Biochemist: The target is the putative HTH-type transcriptional regulatory protein MA03_08005, from Thermofilaceae.

Target sequence: MTEEKPRHASPLYVKLPESEYCIDYILVAEKNVVLAKESDDASKITPGTANTLKTIADFLDALPIILSNKISGEKLEESIVYSRHNIPVVSHETFKHLFTGGRAPLIYFSHGGVYVKVRGKKLKELREKMGLSRGELAWRIGVSNKAIVNYEEGESDVSLDVAWKLEKLFGDVIFEEVSTESLKEIFNEKIKAPDSEPRDAILRSVFIELRSYGFKNYVFSKVPFDAGVKFAREKINVKIAIKEESSSKDIMIASKVSEHTHTPLVVIANTLDEVGDEENLVVVKSKDPRKVRDAILNIFKREGQQVHFQ

Starting minibinder: MSKLVQDFERLRDMYDNLSDENIDEAIELAKMLVEEVDALPSPFFRDFLIKLFSKQRIKKMEARR

Modelled complex:
Amino acid sequence: MTEEKPRHASPLYVKLPESEYCIDYILVAEKNVVLAKESDDASKITPGTANTLKTIADFLDALPIILSNKISGEKLEESIVYSRHNIPVVSHETFKHLFTGGRAPLIYFSHGGVYVKVRGKKLKELREKMGLSRGELAWRIGVSNKAIVNYEEGESDVSLDVAWKLEKLFGDVIFEEVSTESLKEIFNEKIKAPDSEPRDAILRSVFIELRSYGFKNYVFSKVPFDAGVKFAREKINVKIAIKEESSSKDIMIASKVSEHTHTPLVVIANTLDEVGDEENLVVVKSKDPRKVRDAILNIFKREGQQVHFQ
Amino acid sequence: MSKLVQDFERLRDMYDNLSDENIDEAIELAKMLVEEVDALPSPFFRDFLIKLFSKQRIKKMEARR
Repeated sequence: MTEEKPRHASPLYVKLPESEYCIDYILVAEKNVVLAKESDDASKITPGTANTLKTIADFLDALPIILSNKISGEKLEESIVYSRHNIPVVSHETFKHLFTGGRAPLIYFSHGGVYVKVRGKKLKELREKMGLSRGELAWRIGVSNKAIVNYEEGESDVSLDVAWKLEKLFGDVIFEEVSTESLKEIFNEKIKAPDSEPRDAILRSVFIELRSYGFKNYVFSKVPFDAGVKFAREKINVKIAIKEESSSKDIMIASKVSEHTHTPLVVIANTLDEVGDEENLVVVKSKDPRKVRDAILNIFKREGQQVHFQ
Repeated sequence: MSKLVQDFERLRDMYDNLSDENIDEAIELAKMLVEEVDALPSPFFRDFLIKLFSKQRIKKMEARR
């Protein structure tokens, strides 16, 4: 698989084999993992596909994105973020802005309306510099005082009509630009994972024990990992991916994704020789659940100690 | 003020006073504004707002009719 870089950024693309996975690209831009699924028409993304994509994104602390030409038969507008099953849907041109530093304000579709995200602190700063009270601004743009408070505190975004009036007063500097961070803020749905158990008895036994320690357990399909365990409490956020015995090709893909997402990988392999010389890769050549558990807990202890809070 | 901005302000006024008498004219003005923005070689953010507002209003007006 050939890696490609977007313009202006230094993220690495990992293109996954077509028709095997629900993810077409994985990339890391600065500190954000992005999982992209291509579609000709985003309305054809099923709830099942969306749930699969959201589940792996929740595990990886990643942003899922649908890249599409259309939604419901209509061509996507550049610079509008649409939604399908609470996953952001963007045109390829808008996707480029996430990594090239484009100057597009964040315009998004929600609840049948179109909204623009405002930099609330900047709005307050410029309003005060003009000598306007919140009441005076509210009167000028035809909203309540409460609405101005909400905009400045980041509690709500503006309609297109309000955006027009604000742009005339302050210019476009008060609008937040499209970024992976801003999309995560808008699309931060908590995932209700299905009650799924691993088919493998060894892993099922391990998951029962780890759940009692407070780990959240993940089972995947149509992604390069088979399972994962995650501990996210207080100031600790550790995630460990799991790959069961499979072809050398599939393990190499999982290992590459593990490296690019900075996610340690445990491979349960009874018959595999050495897979690679990777720091995040641990191979367990045992059918003993305790050895699998111990490998996972060793990684957790090591990764948990790297977290430093001031 | 450009012709595009003047026509957009006219659309906003028509929409604020929308009636059975003016709704067909308002729809046609909104469609014209979308076409005009699409024809711009280098649209500014303000031009995008005009286009997006006009498209949103077309959908709402056609649903009302």

Structural biologist: However plausible they seem, all the structures and binding effects here are computed, not measured.

Biochemist: What happens with F8D+K55G in the binder?

Structural biologist: F8, on helix 1, rests against target W164, while K55, on helix 3, forms a salt bridge with target E77. The pair is expected to hurt badly. No reliable bound arrangement emerges, perhaps because an aromatic contact and a charge pair vanish together.

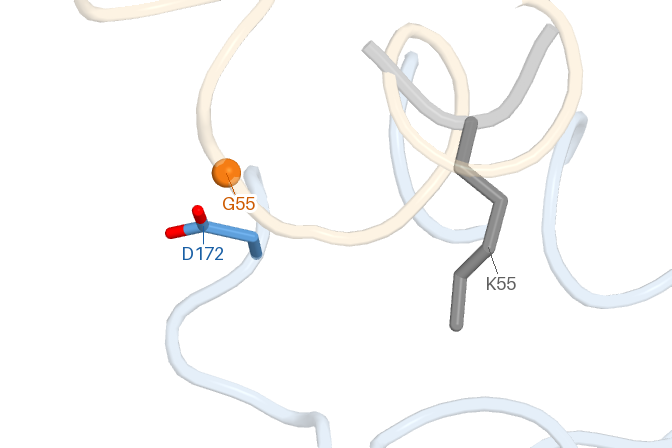
K55G near target D172, with the old binder overlaid on the new pose, the old side chain gray, the new one orange and the target blue. Only one of the repeated predictions is pictured each time, with dashes for its possible hydrogen bonds; the text counts only contacts that most of the models share.

Biochemist: And F8M+K55R?

Structural biologist: These swaps replace the same partners of target W164 and E77, and the calculation strongly disfavors them. The binder's placement is uncertain, suggesting that hydrophobicity and positive charge alone are not enough.

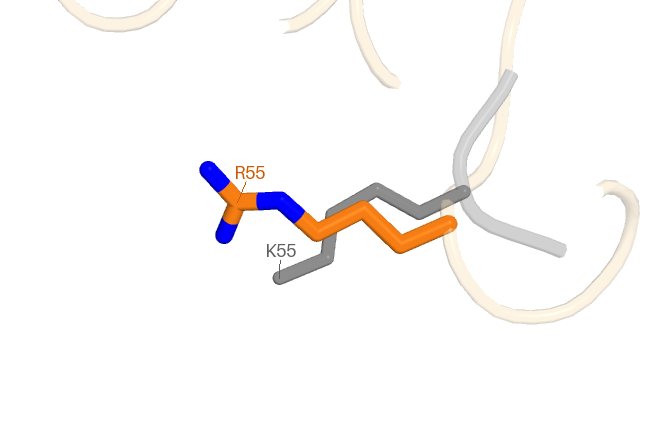
K55R, with the old binder overlaid on the new pose and no target residue near enough to draw.

Biochemist: What about F8M+K55E?

Structural biologist: Again the ring on target W164 and the lysine at E77 go, and the variant is heavily disfavored. It has no dependable pose. Glutamate might repel E77, though F8M could also be responsible.

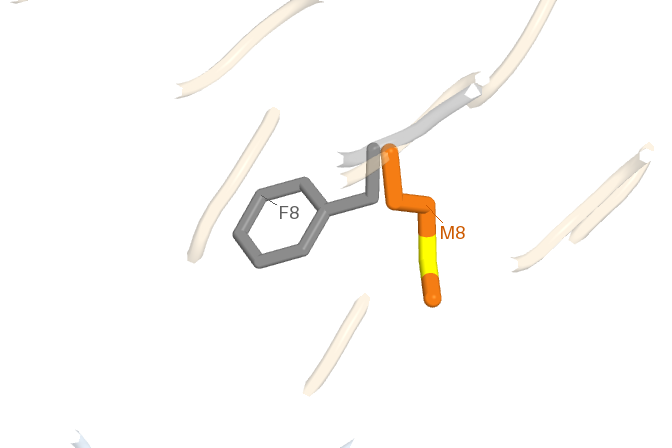
F8M, with the old binder superimposed on the new pose and no target residue within drawing range.

Biochemist: How does R12K+K55I fare?

Structural biologist: Binder R12 pairs with target D161 and leans on W164, although it sits near the positive K165; binder K55 pairs with target E77. Replacing both is expected to hurt greatly. No convincing complex forms, possibly because isoleucine cannot make a salt bridge and lysine lacks arginine's flat head.

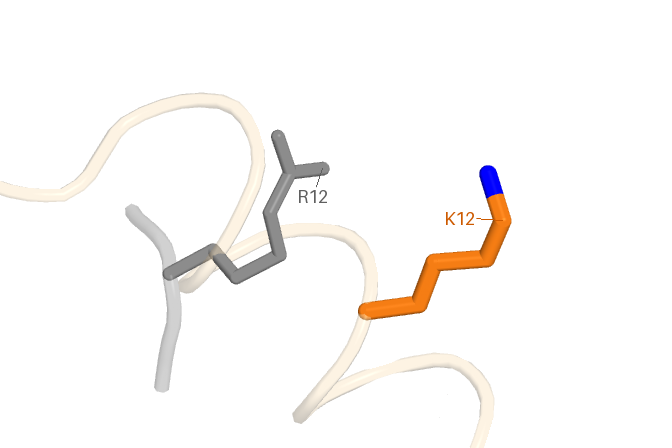
R12K, with the old binder laid over the new pose and no target residue close enough to show.

Biochemist: What does F48W+Q56F do?

Structural biologist: Both sit on helix 3, where F48 grazes target E78 and Q56 brushes G113, V114 and L160. The calculation disfavors this variant by a wide margin. Its docking is unresolved, so crowding by the larger rings is only a guess.

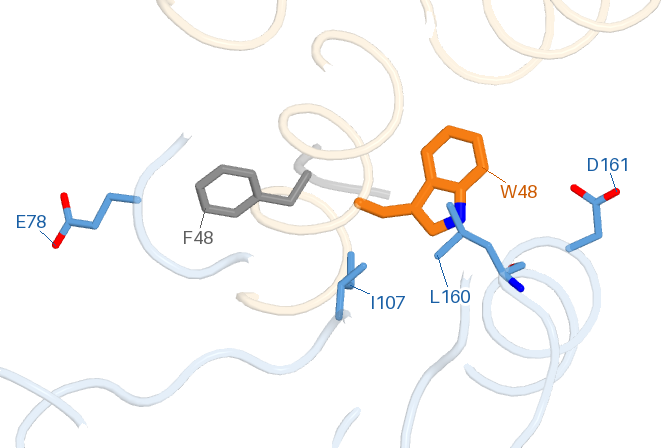
F48W with target E78, I107, L160 and D161.

Biochemist: And F45K+Q56L?

Structural biologist: Binder F45, on helix 3, nestles among target P105, E167, D172 and F175, whereas Q56 makes only glancing contact. These swaps are expected to hurt severely, leaving no trustworthy pose. Despite the nearby acids, lysine may be a poor substitute for a ring against proline and phenylalanine.

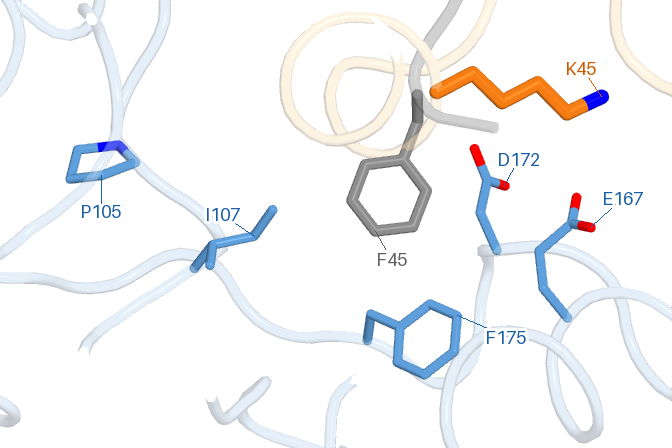
F45K with target P105, I107, E167, D172 and F175.

Biochemist: How about F45Y+K55V?

Structural biologist: That changes the ring beside target P105 and F175, and the lysine paired with E77. It is strongly disfavored by the calculation. Without a settled pose, I cannot separate the added hydroxyl from the lost charge or valine's poor fit in helices.

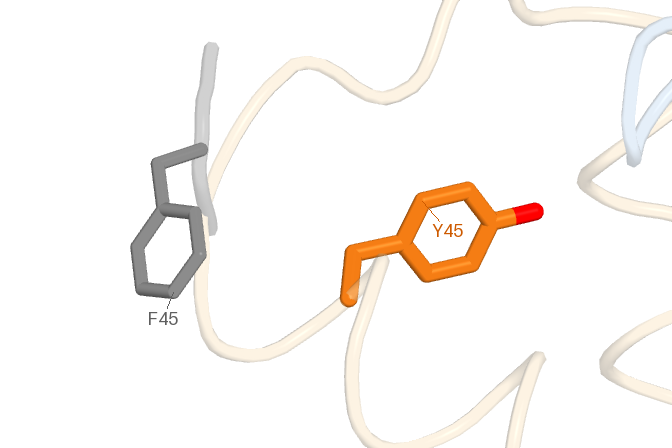
F45Y, with the old binder overlaid on the new pose and no target residue near enough to include.

Biochemist: What comes of F45L+R46K?

Structural biologist: Binder F45 and R46 both touch target E167, the arginine through a salt bridge. The combination is expected to hurt a great deal, and the binder cannot be placed reliably. Side-chain shape may matter at either position, since both swaps preserve the general chemistry.

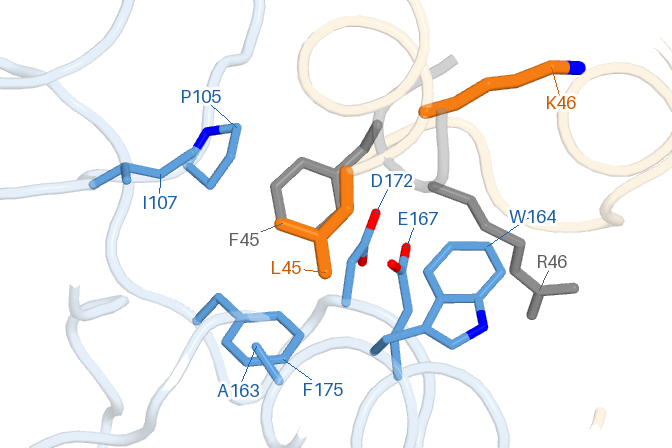
F45L+R46K with target P105, I107, A163, W164, E167, D172 and F175.

Biochemist: And F53K+K55W?

Structural biologist: F53, on helix 3, lies against target D161, and K55 bridges to target E77. This variant is sharply disfavored. A lysine at 53 could in principle pair with D161, but no credible pose supports that. Losing a hydrophobic side chain along with the existing bridge may be the cost.

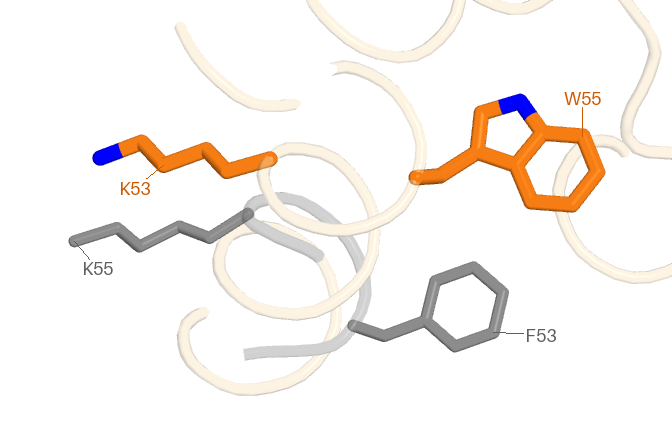
F53K+K55W, with the old binder superimposed on the new pose and no target residue close enough to draw.

Biochemist: What about F44S+F48Q?

Structural biologist: F44 sits in a binder loop with no lasting target contact, and F48 just reaches target E78. The calculation strongly favors the pair, which replaces the starting design as the current lead.

S44 still makes no steady contact, while Q48 skims target R103, A104 and P105. Binder F45 gains packing with target R103 and A104, binder L49 trades target W164 for E167, and binder K51 loses its bridge to target E77. Shedding poorly buried rings may let the helix seat better, but neither swap can take the credit alone.

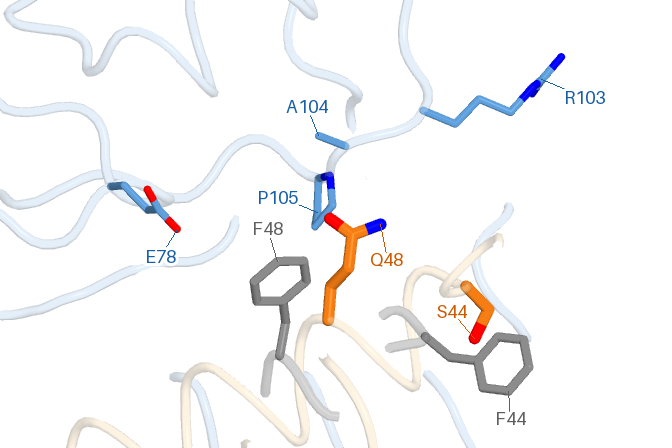
F44S+F48Q with target E78, R103, A104 and P105.

Biochemist: On that background, what does Q48H+F53L do?

Structural biologist: Q48 has only those light contacts, and F53 now rests on target L160 and D161. These swaps are expected to help, and both join the current lead.

H48 settles against target E78 and S79, while L53 keeps L160 and D161 and adds W164. Binder F45 gains target I107 and E167, and binder L49 regains W164, although binder V5 and E9 lose their hold on that tryptophan, including E9's hydrogen bond. Leucine may fit better between L160 and W164, but histidine could contribute too.

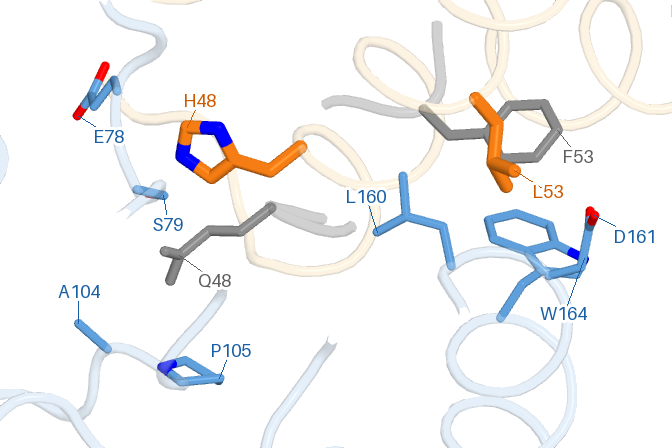
Q48H+F53L with target E78, S79, A104, P105, L160, D161 and W164.

Biochemist: How does F8V+L52M compare?

Structural biologist: F8 contacts target W164, and L52, on helix 3, sits among target E77, I80, I107 and L160. The calculation is about neutral, so the current lead stays.

V8 still reaches W164, and M52 keeps leucine's partners while adding target S79. Binder V5 and E9 recover W164 as L49 loses it, and binder F45 exchanges target I107 and E167 for A104. The gains and losses may cancel. In this background, at least, position 8 appears not to need a ring.

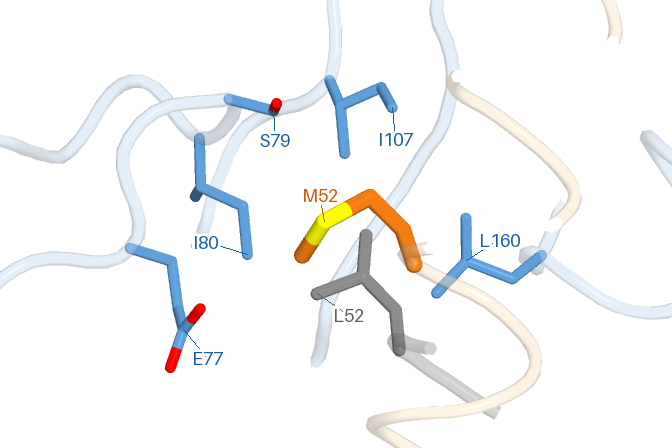
L52M with target E77, S79, I80, I107 and L160.

Biochemist: And R12L+H48Q?

Structural biologist: In the current lead, R12 no longer holds any steady target contact, and H48 lies against target E78 and S79. This variant is favored by the calculation and becomes the current lead.

L12 lightly meets target W164, and Q48 only brushes S79, so the contacts do not really explain the gain. Leucine might steady helix 1. Histidine at 48 seems dispensable, though its own effect is never isolated.

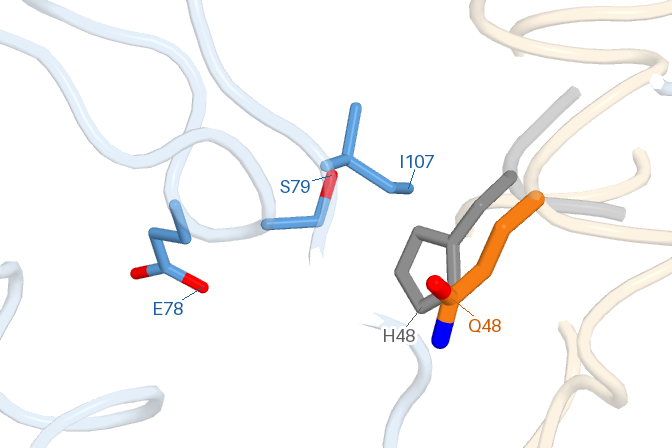
H48Q with target E78, S79 and I107.

Biochemist: What happens with I50Y+Q56T?

Structural biologist: I50, on helix 3, presses against target W164, while Q56 grazes target V114, L160 and D161. Together the swaps are expected to hurt substantially, and neither is kept.

Y50 still meets W164, and T56 retains only a faint touch on L160. Binder L12 gains packing against W164 while binder R46 loses it. Tyrosine may crowd its neighbors around the tryptophan, or threonine may weaken the helix, but these modest contact changes leave the cause open.

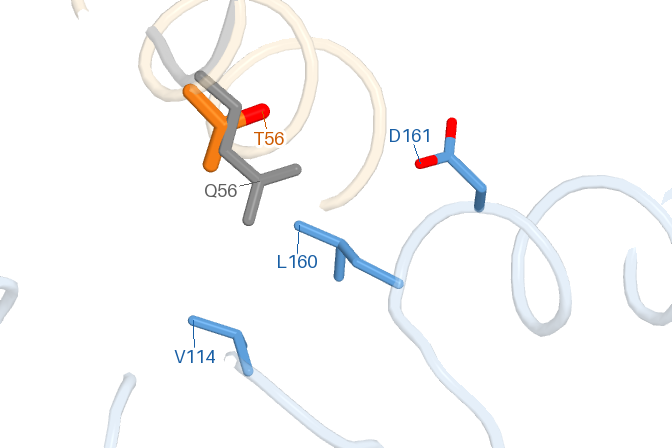
Q56T with target V114, L160 and D161.

Biochemist: Which design ranks highest overall?

Structural biologist: The one carrying R12L+F44S+F48Q+F53L. It is strongly favored over the start, and its interface is predicted with confidence.

Its sequence: MSKLVQDFERLLDMYDNLSDENIDEAIELAKMLVEEVDALPSPSFRDQLIKLLSKQRIKKMEARR

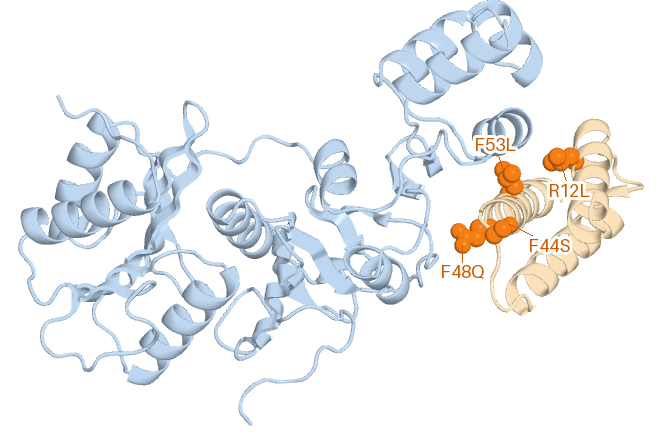
The whole final complex, with the target pale blue, the binder pale orange and the side chains of R12L+F44S+F48Q+F53L as orange spheres.

Biochemist: So what does this target want from a binder?

Structural biologist: The predictions favor a hydrophobic face on binder helix 3, supported by helix 1. Target W164 is central, surrounded by binder V5, F8, R46, L49, I50 and L53. Phenylalanine at binder position 45 fills the patch formed by target P105, I107, V116, E167, D172 and F175. Leucine at 52 spans target E77, I80, I107 and L160, with methionine tolerated there alongside valine at 8.

Around that core they favor complementary charges: binder K51 and K55 with target E77, binder R46 with target E167, binder R57 with target D161, and binder E9 with target K168. At the binder's margins, the preferred combination has polar residues at 44 and 48 and leucine at 12.

They disfavor every variant that replaces binder F45 or K55, even conservatively, as well as larger rings at 48 and 56 together, and I50Y+Q56T. Because the swaps all come in pairs, these cautions apply most firmly to the combinations.